Designing a minibinder for an ANR family transcriptional regulator

The target is an ANR family transcriptional regulator from Pasteurellaceae, or possibly one domain of it: MNKNINNFNRFKYYSEQAAKNERCGELQDAKEQWAIAELNAPGVKNREWCKYRAKFCERVLSKPF

The starting binder is: DEAKEIEEIYDRMFYILRKAFRIVLIIHLIFRSLEKKVKERLRKRDTRRDRKLLRILRKILKIMHIIMEIIDLIMREILDKLAKLEEEED

Here is the predicted structure of the unmutated complex.
Amino acid sequence: MNKNINNFNRFKYYSEQAAKNERCGELQDAKEQWAIAELNAPGVKNREWCKYRAKFCERVLSKPF
Amino acid sequence: DEAKEIEEIYDRMFYILRKAFRIVLIIHLIFRSLEKKVKERLRKRDTRRDRKLLRILRKILKIMHIIMEIIDLIMREILDKLAKLEEEED
């Protein structure tokens, strides 16, 4: 993978940003970024993981603590 | 056969960590909500008790941050292994 320096991994970028936003409590941004990560996810389990985290963000947004 | 057994182990680990992550995130968000409430109360009335409480809450949040990052790293490893196992046995 040495020659793939411009191989920007959109899945990794958006999943890391979404996780950061979750920790900061920015759940609307996190939900949107998990949805983008889902579109770029490699494989079924990664898509399920992104979907699961986006749905949880939405659940908390609809019924805040 | 052995690859299938290993895949089932990682799949079970995925489900367990998914449940653990939800609990940890809920606890984290509760502590963030408390930290914001104490911070706002301090803006209205500065007390030593609330300053101490805010410091404690911020230490807890820092620890929760580390825990969530570790769970994310472990989950990424599990998902990478599962993806590789599927690719090899098609």

All structures and binding outcomes here are predicted from models of the two proteins together, not measured.

What happens when the binder takes Leu25Ser, Leu29Ala and Ile30Arg together? In its first helix, Leu25 lies against target Glu22 and Phe56, Leu29 against target Leu27, Val60 and Phe65, and Ile30 against target Phe65.

Prediction: The variant is expected to be a stronger binder and becomes the incumbent, the best design so far. Ser25 still meets target Phe56, while Ala29 and Arg30 meet Phe65. Binder Ser33 gains a hydrogen bond to the target's Phe65 backbone, and binder Tyr15 reaches target Lys45 and Glu48. Smaller side chains may let the helix settle better, but no mutation can be credited individually.

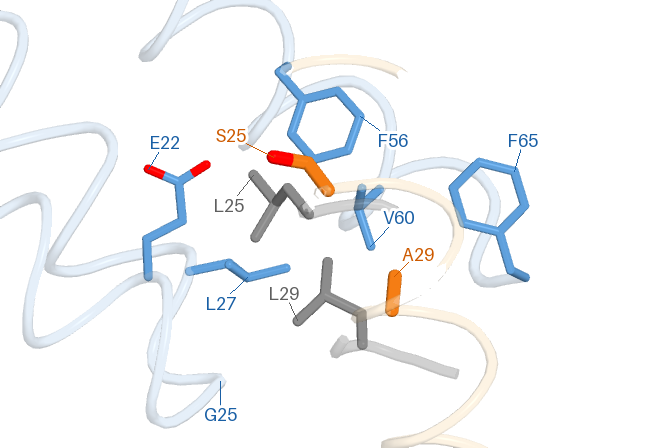
Leu29Ala and Leu25Ser are shown near target Glu22, Leu27, Phe56, Val60 and Phe65, with old side chains gray, new ones orange and target residues blue. Only one of the repeated predictions is pictured each time, with dashes for its possible hydrogen bonds; the discussion ignores those that don't recur across predictions.

How does Phe14His affect the incumbent? Binder Phe14, in the first helix, rests on target Lys45 and Trp49.

Prediction: Binding is less likely, by the model, so the incumbent stays. His14 only grazes target Lys45 and leaves Trp49, and binder Tyr15 loses its contacts. The smaller, more polar ring probably covers this nonpolar surface poorly.

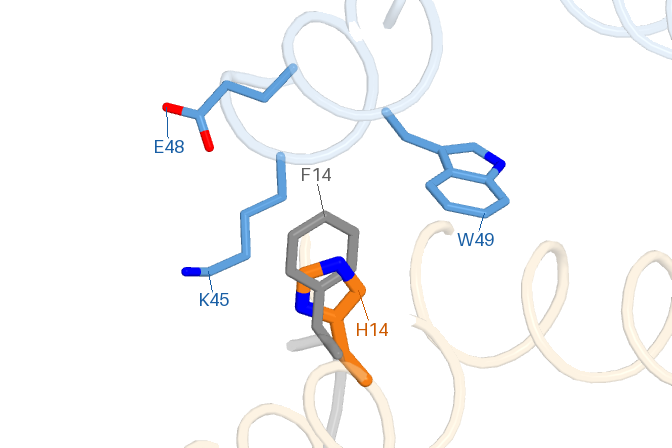
Phe14His is shown beside target Lys45, Glu48 and Trp49.

What does Asp80Ser do? Binder Asp80 sits in the second helix, with no lasting target contact.

Prediction: Expected binding is essentially unchanged, and the mutation is not kept. Ser80 also stays clear of the target, which probably explains the tolerance. Binder Arg76 gains a hydrogen bond to target Ser15 without evident benefit.

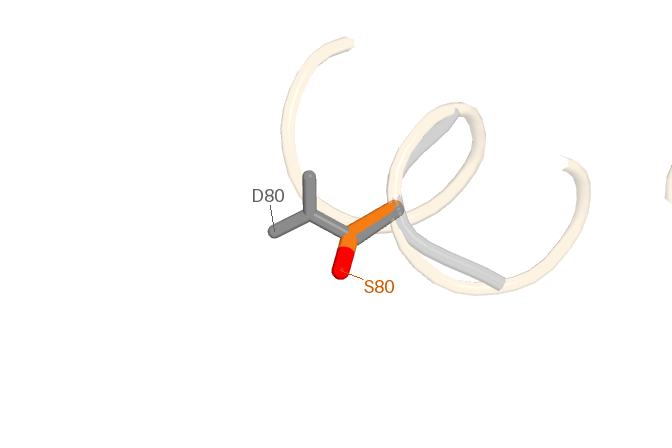
Asp80Ser is shown with no target residue near enough to draw.

What comes of Asp11Asn? In the binder's first helix, Asp11 forms a salt bridge with target Lys45.

Prediction: This design is about as likely to bind, by the model, and the incumbent stands. Neutral Asn11 gives up the bridge and only brushes target Lys45. The charge pair seems to contribute little, as is common where water competes for both partners.

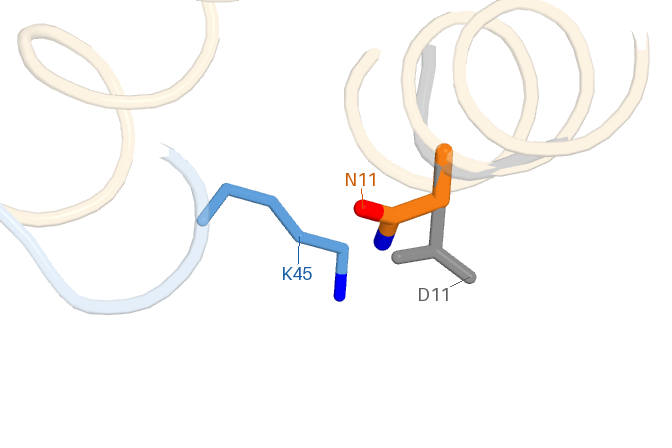
Asp11Asn is shown next to target Lys45.

How do Tyr15Glu, Arg18Ile and Glu86Val fare together? In the binder's first helix, Tyr15 touches target Lys45 and hydrogen-bonds to Glu48, while Arg18 lies on target Trp49 and Tyr52. In the second, Glu86 touches target Val44 and hydrogen-bonds to its backbone.

Prediction: A much weaker binder is expected, and all three are dropped. The model finds no reliable placement on the target, so new contacts cannot be read. Losing arginine's fit against the aromatic rings is one possible cause, but this step cannot separate the mutations.

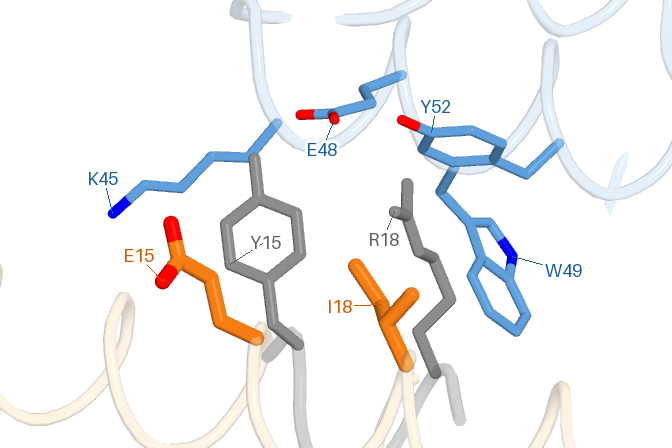
Arg18Ile and Tyr15Glu are shown with target Lys45, Glu48, Trp49 and Tyr52.

What is the effect of Ile26Tyr? Binder Ile26, in the first helix, packs against target Phe56 and Phe65.

Prediction: The model makes this variant less likely to bind, and Ile26 stays. Tyr26 keeps target Phe65 but loses Phe56. A compact, branched side chain seems to span those rings better than a long, flat one.

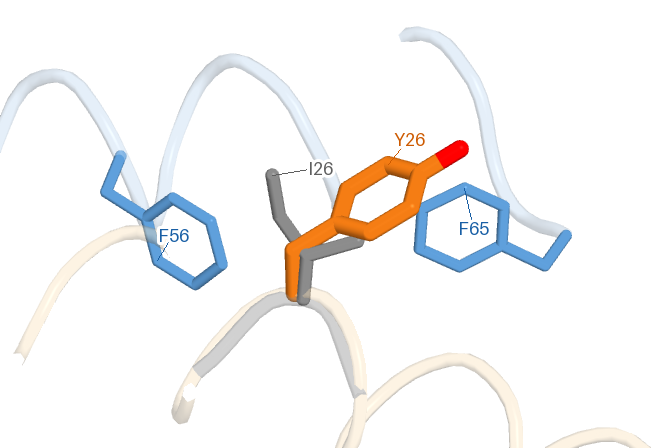
Ile26Tyr is shown with target Phe56 and Phe65.

What follows from combining Arg18Ala, Arg22Gly and Arg76Met? In the binder's first helix, Arg18 contacts target Trp49 and Tyr52, and Arg22 also contacts Tyr52. In the second, Arg76 lies against target Lys12, another positive charge.

Prediction: The combination is expected to be a weaker binder and is set aside. Ala18 retains only target Trp49, Gly22 scarcely reaches Tyr52, and Met76 meets target Phe11. Uncovering Tyr52 and putting flexible glycine in a helix may outweigh any relief of charge repulsion.

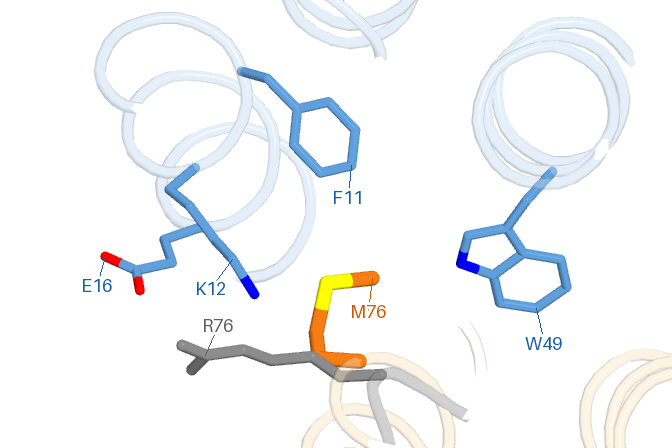
Arg76Met is shown with target Phe11, Lys12, Glu16 and Trp49.

What about Arg18Tyr alone? Binder Arg18 lies across target Trp49 and Tyr52.

Prediction: The variant is far less likely to bind, by the model, and has no trustworthy bound arrangement. The incumbent remains. Arginine's flexible chain and positive tip suit aromatic faces, and a rigid, neutral ring probably cannot reproduce that fit. The setbacks with isoleucine and alanine agree, though both came with other mutations.

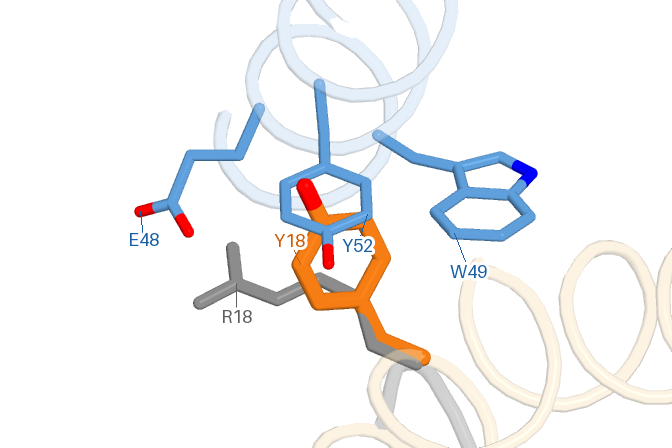
Arg18Tyr, laid onto the earlier design's pose, is shown with target Glu48, Trp49 and Tyr52.

How does the binder respond to Tyr15Asp? Its Tyr15 rests on target Lys45 and hydrogen-bonds to target Glu48.

Prediction: A stronger binder is expected, and it becomes the incumbent. Asp15 makes no persistent target contact, but the interface shifts. Binder Ser25 hydrogen-bonds to target Arg53, binder Ala29 reaches target Val60, and binder Arg76 hydrogen-bonds to target Ser15. Meanwhile, binder Arg22 leaves target Tyr52, and binder His65 and Glu69 lose their polar links to target Arg23. Removing the ring may allow better seating, though the contacts do not settle the cause. The similar Tyr15Glu may therefore not have caused the earlier combination's decline.

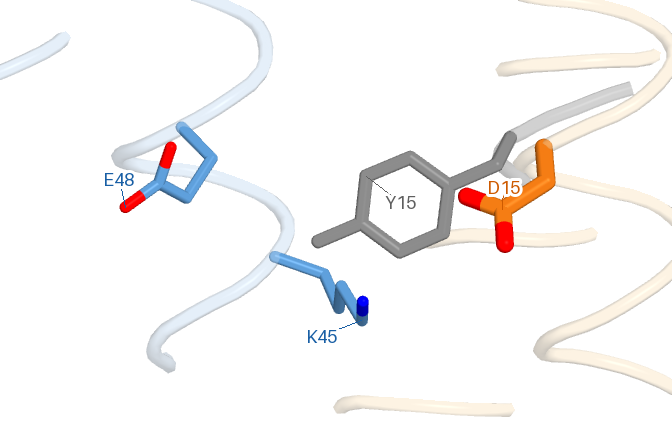
Tyr15Asp is shown near target Lys45 and Glu48.

What does Phe14His do in this new incumbent? Binder Phe14 still lies on target Lys45 and Trp49.

Prediction: Here the variant is expected to be a much weaker binder, and Phe14 is retained. His14 again hardly reaches target Lys45 and misses Trp49. Binder Arg18 also loses target Tyr52, and binder Leu82 loses target Lys45, suggesting that phenylalanine helps seat its neighbors.

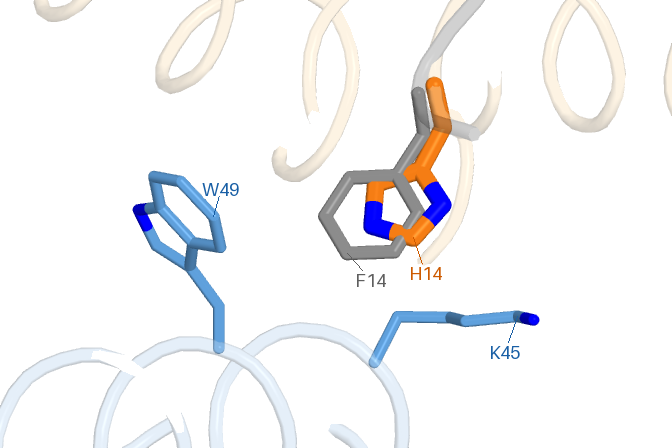
Phe14His is shown with target Lys45 and Trp49.

Where do Arg22Gly, Asp72Gln and Asp80Ser lead? Binder Arg22 and Asp80 have no lasting target contacts, while Asp72, in the second helix, forms a salt bridge with target Arg23.

Prediction: By the model, binding becomes far less likely, with no dependable placement, and the incumbent holds. Asp80Ser was harmless alone in an earlier design, so suspicion falls on glycine loosening the helix, the lost salt bridge, or both.

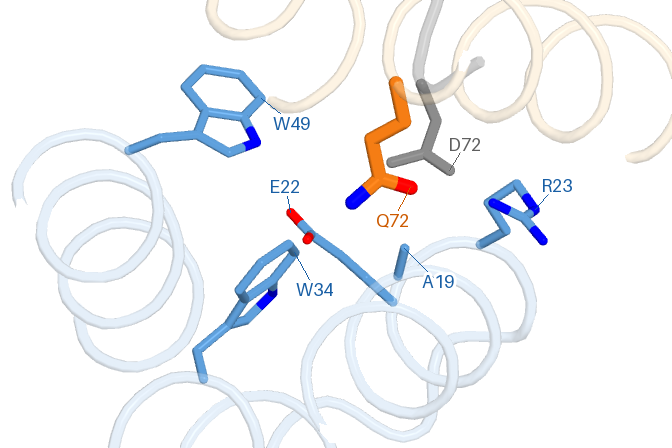
Asp72Gln, laid onto the earlier design's pose, is shown with target Ala19, Glu22, Arg23, Trp34 and Trp49.

What results from Arg32Glu, Leu79Tyr and Ala83Val? Binder Arg32, in the first helix, touches target Cys24 and Gly25 and hydrogen-bonds to the Cys24 backbone. In the second, Leu79 packs against target Lys45, Asn46 and Trp49, and Ala83 grazes target Pro42 and Asn46.

Prediction: This is expected to be a far weaker binder, lacking a convincing bound position, and is discarded. Glutamate cannot donate arginine's hydrogen bond, and the larger residues at 79 and 83 may crowd the target. Either could contribute.

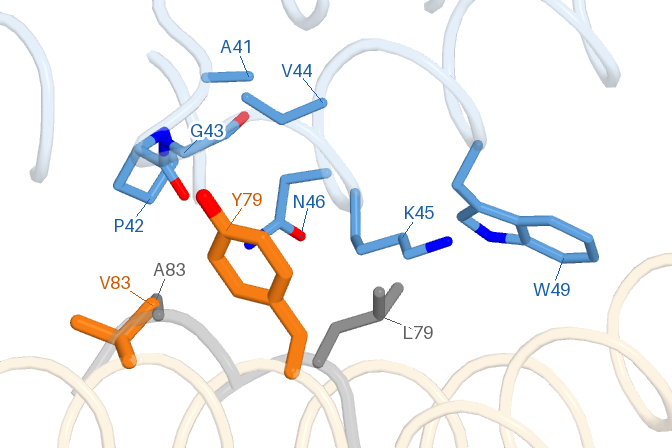
Leu79Tyr and Ala83Val, laid onto the earlier design's pose, are shown with target residues Ala41 through Asn46 and Trp49.

How do Ser33Arg, Leu82Pro and Ala83Leu play out? Binder Ser33, in the first helix, hydrogen-bonds to the target's Phe65 backbone. In the second, Leu82 rests on target Lys45, and Ala83 lightly touches target Pro42 and Asn46.

Prediction: The design is much less likely to bind, by the model, which cannot place it with confidence. None of these carries forward. Proline tends to break helices, making it a plausible culprit, though added bulk at 33 or 83 could also interfere.

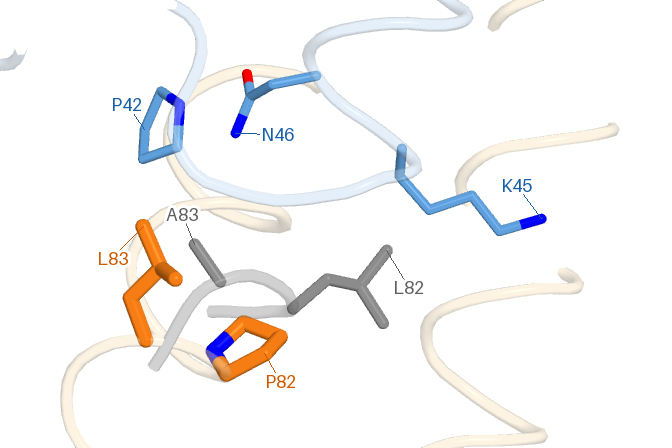
Ala83Leu and Leu82Pro, laid onto the earlier design's pose, are shown with target Pro42, Lys45 and Asn46.

What happens with Phe14Tyr, Ile26Asp and His65Tyr? Binder Phe14 contacts target Lys45 and Trp49, binder Ile26 contacts target Phe56 and Phe65, and binder His65, in the second helix, lies against target Arg23.

Prediction: Much weaker binding is expected, no reliable complex emerges, and the incumbent stays. Placing aspartate's charge against the target's phenylalanines is probably costly, but neither tyrosine can be cleared of blame.

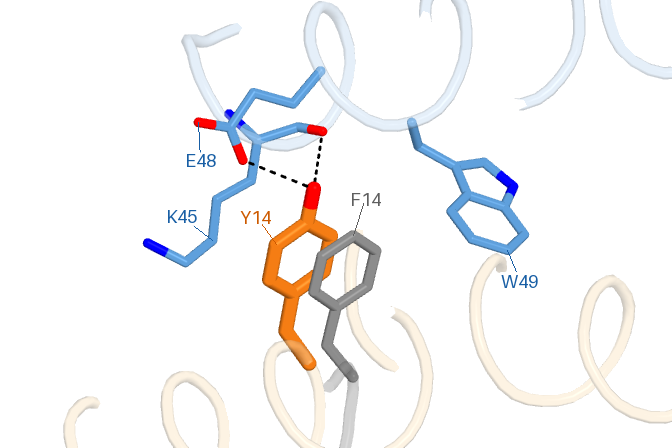
Phe14Tyr is shown with target Lys45, Glu48 and Trp49.

What does Asp72Thr do by itself? Binder Asp72 pairs with the positive charge of target Arg23.

Prediction: The model finds binding far less likely and offers no dependable arrangement, so Asp72 stays. Short, branched threonine may be unable to engage target Arg23, and it is also a poor helix former.

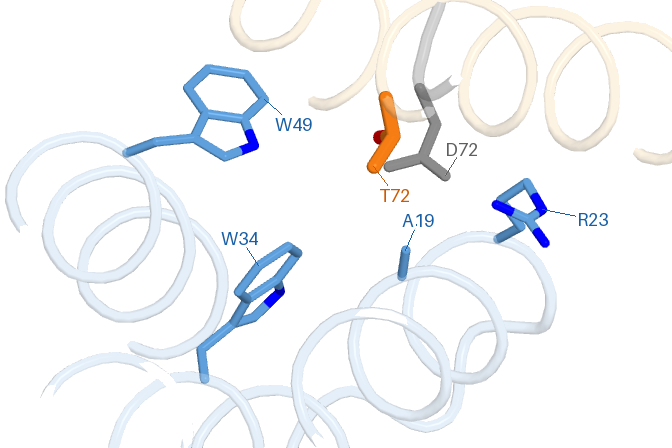
Asp72Thr, laid onto the earlier design's pose, is shown with target Ala19, Arg23, Trp34 and Trp49.

How do His65Ser, Asp72Gln and Leu79Gly work together? In the binder's second helix, His65 touches target Arg23, Asp72 forms a salt bridge with it, and Leu79 lies against target Lys45, Asn46 and Trp49.

Prediction: The variant is expected to bind about as well as the incumbent, which keeps its place. Ser65 still touches target Arg23, Gln72 hydrogen-bonds to it and meets target Ala19, and the Gly79 backbone hydrogen-bonds to target Asn46. New salt bridges, from binder Asp15 to target Lys45 and binder Arg76 to target Glu16, may offset lost packing. Position 72 thus seems able to manage without a charge if it still bonds to Arg23.

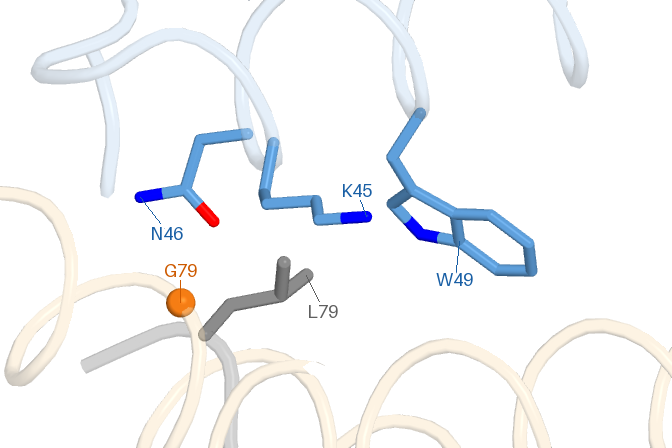
Leu79Gly is shown with target Lys45, Asn46 and Trp49.

The best design overall carries Tyr15Asp, Leu25Ser, Leu29Ala and Ile30Arg. It has a confidently modeled interface and is expected to be a stronger binder than the start: DEAKEIEEIYDRMFDILRKAFRIVSIIHARFRSLEKKVKERLRKRDTRRDRKLLRILRKILKIMHIIMEIIDLIMREILDKLAKLEEEED

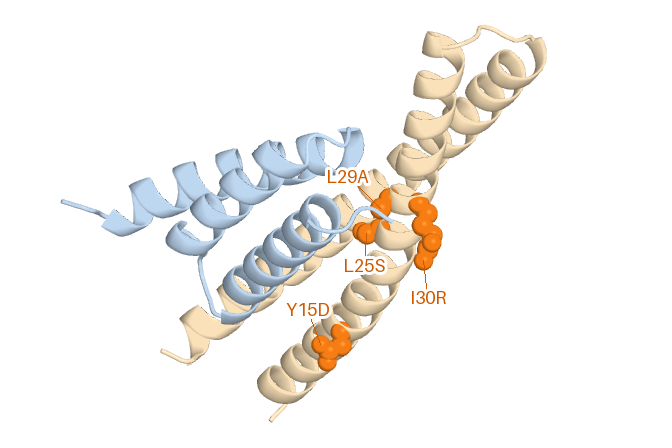
The whole final complex shows the target in pale blue, the binder in pale orange and side chains that differ from the start as orange spheres.

What does this target want from a binder? The predictions favor covering its aromatic residues: binder Phe14 and flexible Arg18 on the Trp49 and Tyr52 patch, and compact, nonpolar Ile26 against Phe56 and Phe65. Binder Phe21 and Met75 also cover target Trp49, though neither is varied here. Binder position 72 appears to need a polar partner for target Arg23, such as aspartate or, in one combination, glutamine.

The predictions also favor aspartate over tyrosine at binder position 15, and small residues at 25 and 29 with arginine at 30, a trio judged only together. Binder positions 11 and 80 tolerate the neutral replacements tried. The clearest changes to avoid are histidine at 14, tyrosine at 18 or 26, and threonine at 72. Combinations with a helical proline, a charge at 26, glycine at 22 or extra bulk at 79 and 83 are also disfavored, although their individual costs remain uncertain.